Engineer: The target is a DUF4358 domain-containing protein from Holdemania.

Target sequence: MWRIGKIMKKWSVLIAAALMMTGCQSPAADNRSRSVAEVMNQLSQKADPEQTLVDVEADQIDAFYFFEQGEVLEQQLKMASDTRADQIAVFEVAHPDQARKVIESSLEAMQQQNANYFPEEAAKLKQACIMNKGAIFAVVVGEAADAVCSAGLE

Starting nanobody, numbered sequentially: QVQLVESGGGLVQAGGSLRLSCAASGRILFINAIGWFRQAQGKEREFVATITWLGGSTYYTNSVKGRFTISRDDATNTVYLQMNSLKPEDTAIYYCAAGLLRDDGPPTEASQYHYWGQGTQVTVSS

Predicted complex (target, then binder):
């Protein structure tokens, strides 16, 4: 039992040396643009801290956002599962100069569809935050939209 | 996450009437249309009737025109199919379906529908 103290000190030194060797790896990823998944995760933490939004199946996203084939390289959409219009969408687009118009048209269609029966939700959609950094576009609908828009994409 | 619950099926004599109901719940904000399809034993599923959310336009397959009426109750998010002058060839499982896609044409194709109920049996005896 009392020889364990020497063994523990040896293991502590060995652990420290192993950490030193693994710490020599280069962090080459710091300068890359964020992925759709990374942006979605960051926005979800800010705009949906209670995790009330659920993933929309990949084959259903084009029912909400009307990008033509080949214009979206990657996409994720989270929406409320009830009658709230609250959502977070993130797209990596082939043509950044055209993507905002597609997003605006899609949101307008959602507004028009709900103007009669869900006017408060249609108003949320009208107040949507649309942001981009390069080819990554994000949409936030809900109470946090204004705050997220002020902060911008990082 | 749209749930569709059908009711109102059953057994009826030829010439009789039934009213099917489809109650929709969940993420209903973005539904473009709610409609009815049917599948007789050994046959392909076929379009019966549908109603669009905006404008309330109705569409029917030819064999049911004048006998079936689709309607909706916006207060309860329920779509109804009133089936009159029933014939033995109307015997089928009737499925409620909800479509999210915005298409150029009438929403009369099964591929335009993303959510489906479990079905309700309609049997018309001679």
């Amino acid at each position: 039992m009392w020889r364990i103290g020497k063994i523990m000190k040896k293991w502590s030194v060995l652990i420290a040396a192993a950490l030193m060797m693994t710490g020599c790896q280069s962090p080459a990823a710091d300068n890359r643009s964020r992925s759709v998944a990374e942006v979605m995760n960051q926005l979800s933490q800010k705009a949906d801290p209670e995790q009330t939004l659920v993933d929309v199946e990949a084959d259903q996203i084009d029912a909400f956002y009307f990008f033509e084939q080949g214009e979206v390289l990657e996409q994720q959409l989270k929406m409320a599962s009830d009658t709230r219009a609250d959502q977070i969408a993130v797209f990596e687009v082939a043509h950044p100069d055209q993507a905002r118009k597609v997003i605006e048209s899609s949101l307008e269609a959602m507004q028009q569809q709900n103007a009669n029966y869900f006017p408060e939700e249609a108003a949320k959609l009208k107040q949507a935050c649309i942001m981009n950094k390069g080819a990554i576009f994000a949409v936030v609908v809900g109470e946090a939209a204004d705050a997220v828009c002020s902060a911008g994409l990082e | 996450q749209v749930q569709l619950v059908e009711s109102g099926g059953g057994l009826v004599q030829a010439g009789g009437s039934l009213r099917l109901s489809c109650a929709a719940s969940g993420r209903i904000l973005f539904i473009n249309a709610i409609g009815w399809f049917r599948q007789a034993q050994g046959k392909e599923r076929e379009f019966v009737a549908t109603i669009t959310w905006l404008g309330g336009s109705t569409y029917y397959t030819n064999s049911v025109k004048g006998r079936f009426t689709i309607s909706r109750d916006d207060a309860t998010n329920t779509v109804y199919l009133q089936m009159n002058s029933l014939k033995p060839e109307d015997t089928a499982i009737y499925y409620c379906a909800a479509g999210l896609l915005r298409d150029d044409g009438p929403p009369t194709e099964a591929s335009q529908y993303h959510y489906w109920g479990q079905g309700t049996q309609v049997t018309v005896s001679s």

Analyst: All structures and binding effects here are computed predictions, not experimental findings.

Engineer: What do the binder substitutions N32Y, L100F and Y115P do?

Analyst: The variant ranks far worse. Originally, binder N32 grazes target Q113, L100 rests against target A63 and F64, and Y115 hydrogen-bonds to target Q60. Proline cannot keep that side-chain bond, but with no reliable pose for the variant, the cause stays uncertain.

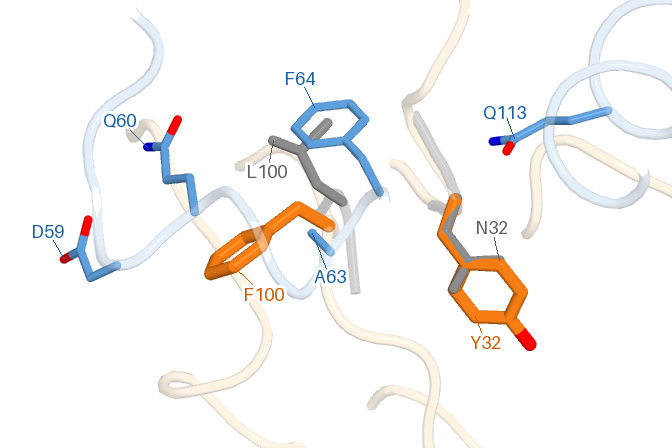
L100F and N32Y overlaid on the earlier pose, with old side chains gray, new ones orange and target Q60, A63, F64 and Q113 blue. Each close-up shows one of several predicted models, with close polar atoms joined by dashes; only those that persist from model to model count as bonds in the text.

Engineer: What about L100W and L101F, in CDR3?

Analyst: Predicted affinity is much lower. Binder L100 lies against target A63 and F64, while L101 has no consistent partner. The variant cannot be placed with confidence; two large rings may crowd the loop.

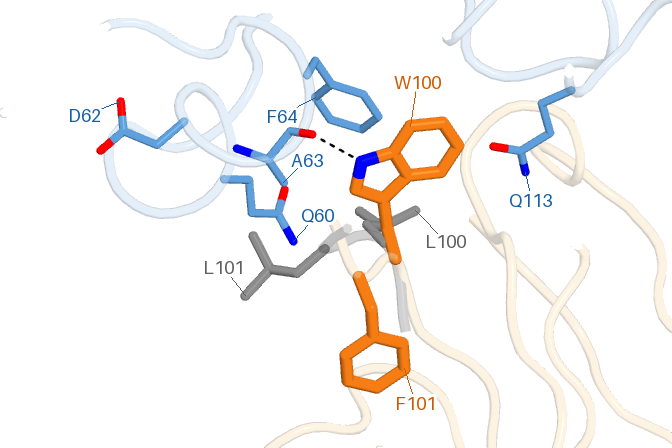
L100W and L101F near target A63, F64 and Q113.

Engineer: And W53H with S111E?

Analyst: This ranks far better and becomes the working design. In CDR2, W53 only brushes target Y117, whereas H53 lies against target Q113 and hydrogen-bonds to its backbone. Binder L101 gains contacts with target F66, A109 and M110, though binder R72 loses its bond to target Y117. Position 111 has no lasting contact either way. The smaller, polar histidine may seat the loops better, but its effect is not isolated.

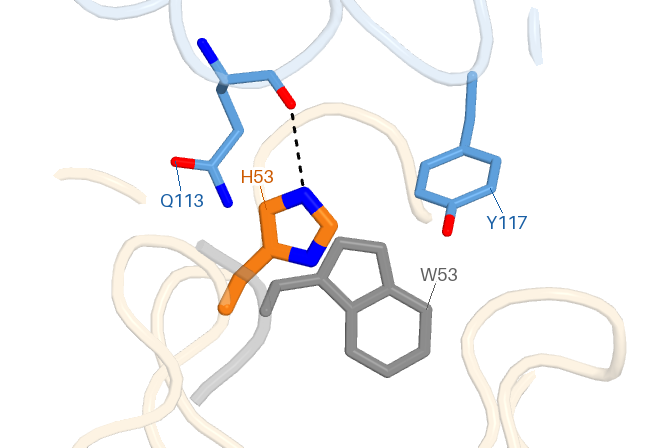
W53H beside target Q113 and Y117.

Engineer: How do F30M and H114Y fare on that background?

Analyst: They are expected to hurt badly. In CDR1, F30 sits among hydrophobic target residues F64, M79, A85, M110 and L125, while binder H114 skims target Q60 and A63. No dependable pose emerges, perhaps because flexible methionine fills that pocket less well than a ring.

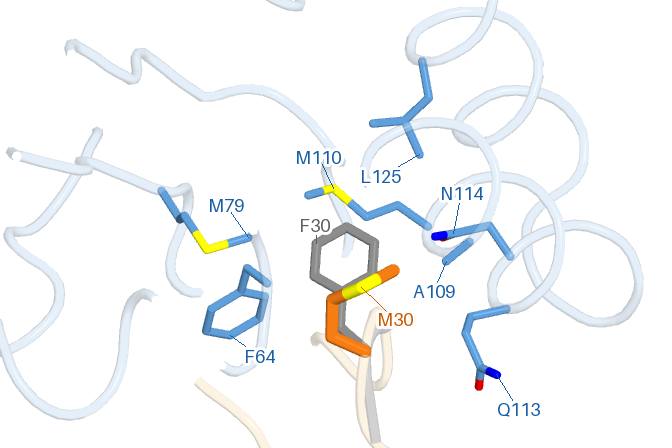
F30M among target F64, M79, M110 and L125.

Engineer: What happens with R27S, H53L and L54F?

Analyst: The ranking is far worse. In the working design, R27 contacts target M79 and pairs backbones with target S81, while H53 and L54 meet target Q113. Leucine cannot supply histidine's side-chain hydrogen bond, which may contribute, but the new contacts are unresolved.

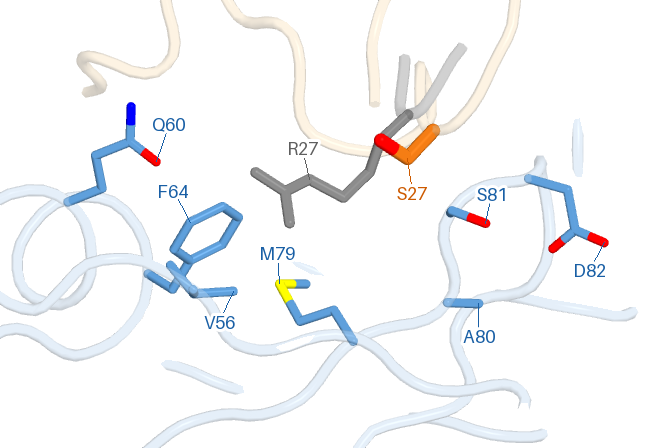
R27S near target M79, A80 and S81.

Engineer: Take F30I, L101W and R102F.

Analyst: Predicted affinity falls sharply. Binder F30 occupies its pocket, L101 touches target F66, A109, M110 and Q113, and R102 hydrogen-bonds to the target backbone at D62, A63 and F67. Phenylalanine lacks arginine's side-chain donors, but without a trustworthy pose, no single substitution can be blamed.

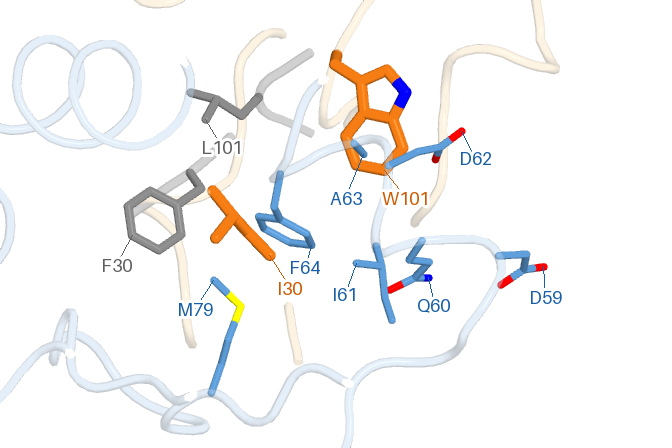
L101W and F30I overlaid on the earlier pose, with target A63, F64 and M79.

Engineer: What of R27L, L29S and L101V?

Analyst: That variant ranks much worse. Binder L29 nestles among target T83, R84, A85, N114, F118 and E121, with R27 against target M79 and L101 against the target's F66 patch. The new placement is uncertain; shorter side chains at 29 and 101 plausibly leave gaps.

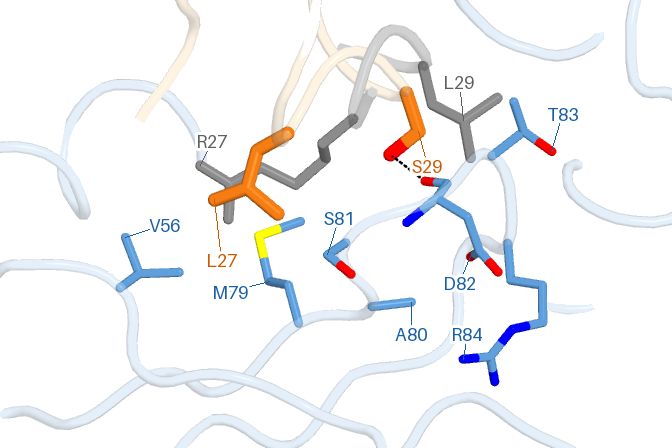
L29S and R27L near target M79, S81, T83 and R84.

Engineer: And G99L, D103Q and A110P, all in CDR3?

Analyst: They are expected to help, and all three join the working design. None of these positions consistently touches the target before or after, so contacts do not explain the gain. Removing glycine and adding proline might stiffen the loop.

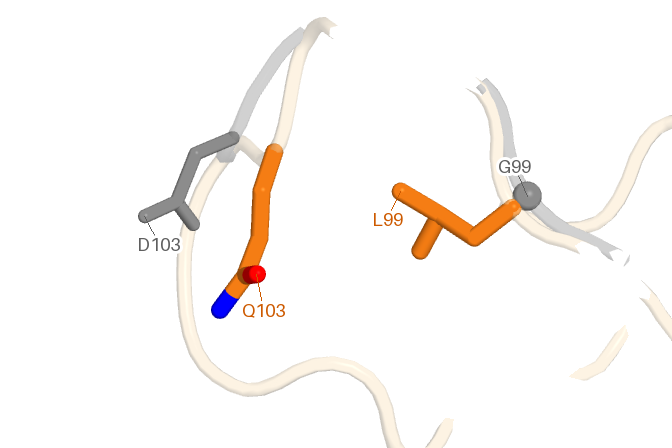
D103Q and G99L, with no target residue close enough to draw.

Engineer: How about T52N with L54V?

Analyst: Predicted affinity is far lower. Unlike T52, binder N52 reaches target W2 and bonds to the backbone of target M1, while position 54 moves from target Q112 to Q113. The pose shifts: binder L101 gains target A63, but binder F30, H53 and L100 lose packing against target L125, Q113 and A63, respectively. Those losses may outweigh the gains.

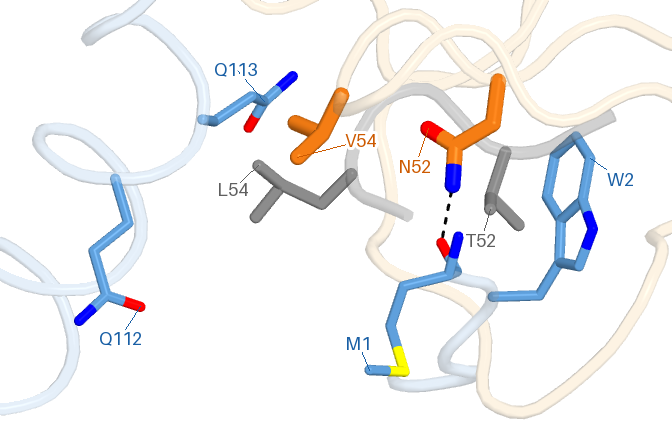
L54V and T52N with target M1, W2, Q112 and Q113.

Engineer: Suppose L54V comes with N32S.

Analyst: The ranking is essentially unchanged, and neither is kept. Binder S32 grazes target Q113 as asparagine does, and position 54 again trades target Q112 for Q113. Valine seems tolerable in this pairing.

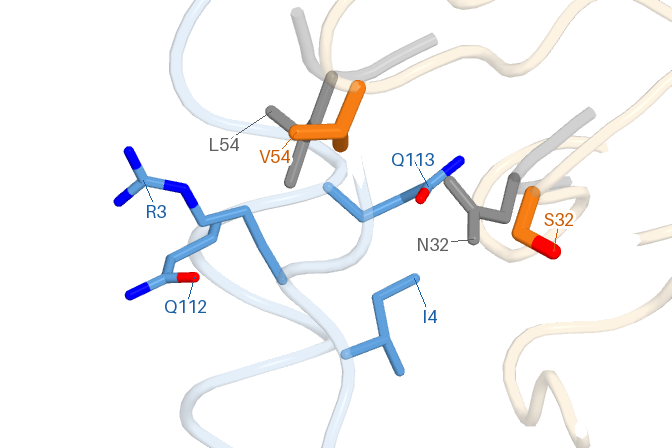
L54V and N32S near target I4, Q112 and Q113.

Engineer: What do L29D, R102T and H114D give?

Analyst: A much worse ranking. Aspartate puts a charge where binder L29 is enclosed by target residues including A85 and F118, and threonine probably cannot span binder R102's bonds to the backbone of target D62 and F67. Binder H114 has only glancing contacts to lose. These are inferences, since the variant has no reliable pose.

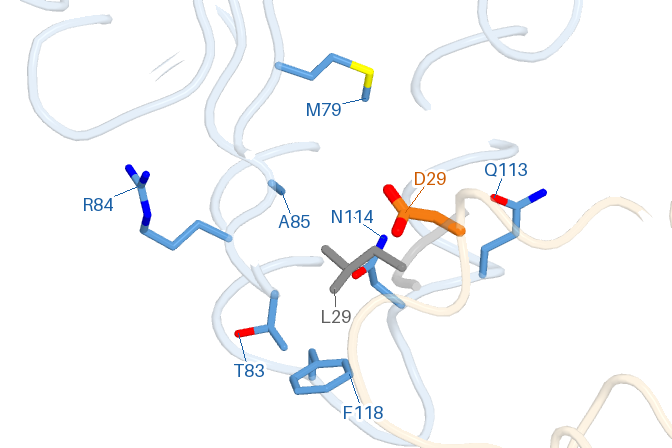
L29D among target T83, A85, N114 and F118.

Engineer: And T52N, L54V and S57T together?

Analyst: They are expected to hurt greatly. Binder positions 52 and 57 lack stable contacts before and after, and V54 again meets target Q113 instead of Q112. Farther away, binder R102 loses its bonds to target D62 and F67, suggesting that CDR2 changes can disturb CDR3.

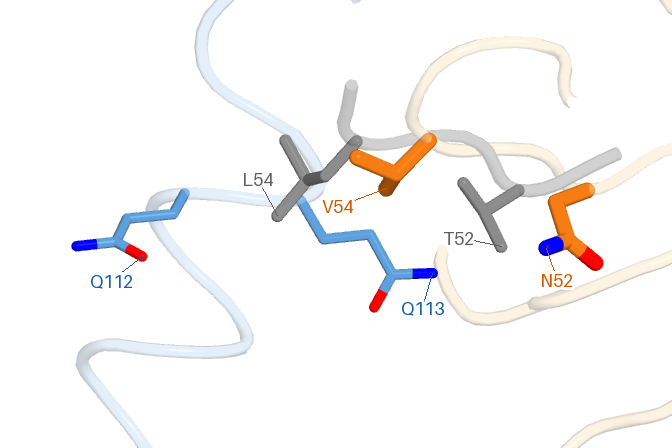
L54V and T52N with target Q112 and Q113.

Engineer: What about I28F and F30I?

Analyst: This pair ranks far worse. Binder I28 leans on target T83 and F30 fills the hydrophobic pocket, but their replacements cannot be confidently located. Branched isoleucine may fit that pocket poorly, although the added bulk at 28 could also matter.

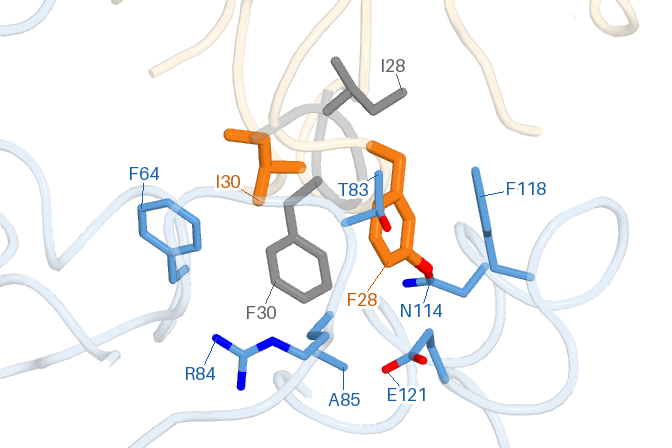
F30I and I28F near target F64, T83 and A85.

Engineer: How does L101R with Y115F do?

Analyst: Predicted affinity drops steeply. Binder L101 lies on a largely nonpolar patch of target F64, F66, A109, M110 and Q113, where burying a charge is probably costly. Phenylalanine also lacks the hydroxyl for binder Y115's bond to target Q60. No credible pose shows what replaces either contact.

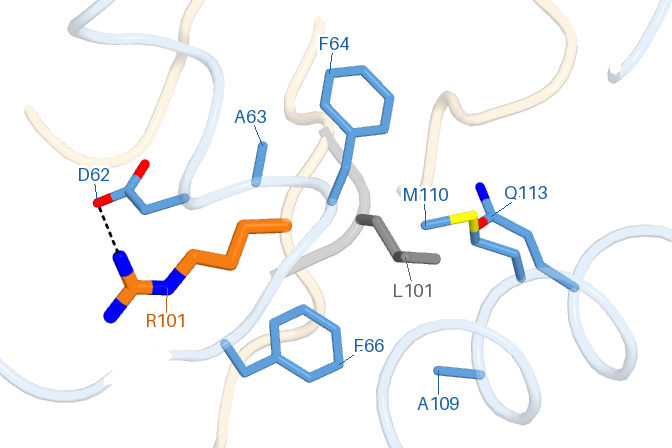
L101R near target F64, F66, A109 and M110.

Engineer: And N32S with T52N?

Analyst: The variant ranks better and becomes the working design. Binder S32 keeps a faint contact with target Q113 and also brushes target I4. Previously unengaged, position 52 now bonds to the backbone of target M1 and joins binder T50 and S57 against target W2. Binder L29 gains target R84, while F30 loses target A85. Both variants combining T52N with L54V rank far worse, so asparagine's value appears to depend on the accompanying substitutions.

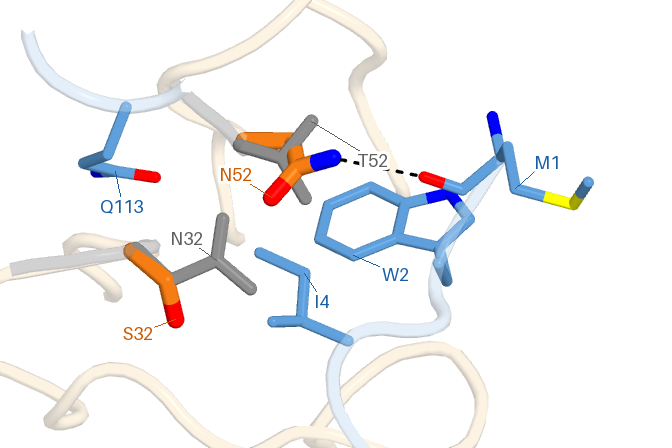
T52N and N32S with target M1, W2, I4 and Q113.

Engineer: Which design is best overall?

Analyst: The one carrying N32S, T52N, W53H, G99L, D103Q, A110P and S111E. It ranks far better than the start and has a confidently predicted interface.

Its sequence: QVQLVESGGGLVQAGGSLRLSCAASGRILFISAIGWFRQAQGKEREFVATINHLGGSTYYTNSVKGRFTISRDDATNTVYLQMNSLKPEDTAIYYCAALLLRQDGPPTEPEQYHYWGQGTQVTVSS

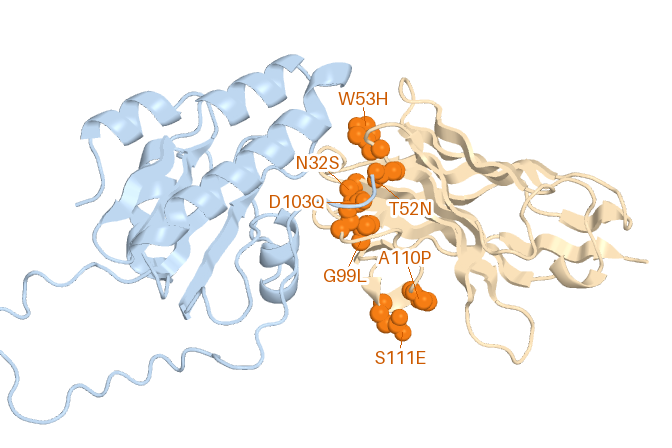
The whole complex, with the target pale blue, the binder pale orange and side chains that differ from the start as orange spheres.

Engineer: What does this target want from a binder?

Analyst: The predictions favor a closely fitted hydrophobic core: binder F30 among target F64, M79, M110 and L125, with leucines at 29 by target A85, at 100 by target F64 and at 101 by target F66. Around it, they favor hydrogen-bonding side chains: binder H53 and R102 to the backbone of target Q113 and D62, respectively, and Y115 to target Q60. In the best design, binder N52 and CDR3 residues 103 to 107 also hold the target's N-terminus, with packing around target W2 and a salt bridge from binder D104 to target R3.

The predictions disfavor resizing the core side chains, adding charge there, removing those hydrogen-bonding groups, or pairing N52 with V54 in the binder. Because every variant combines substitutions, each single-position preference remains an inference.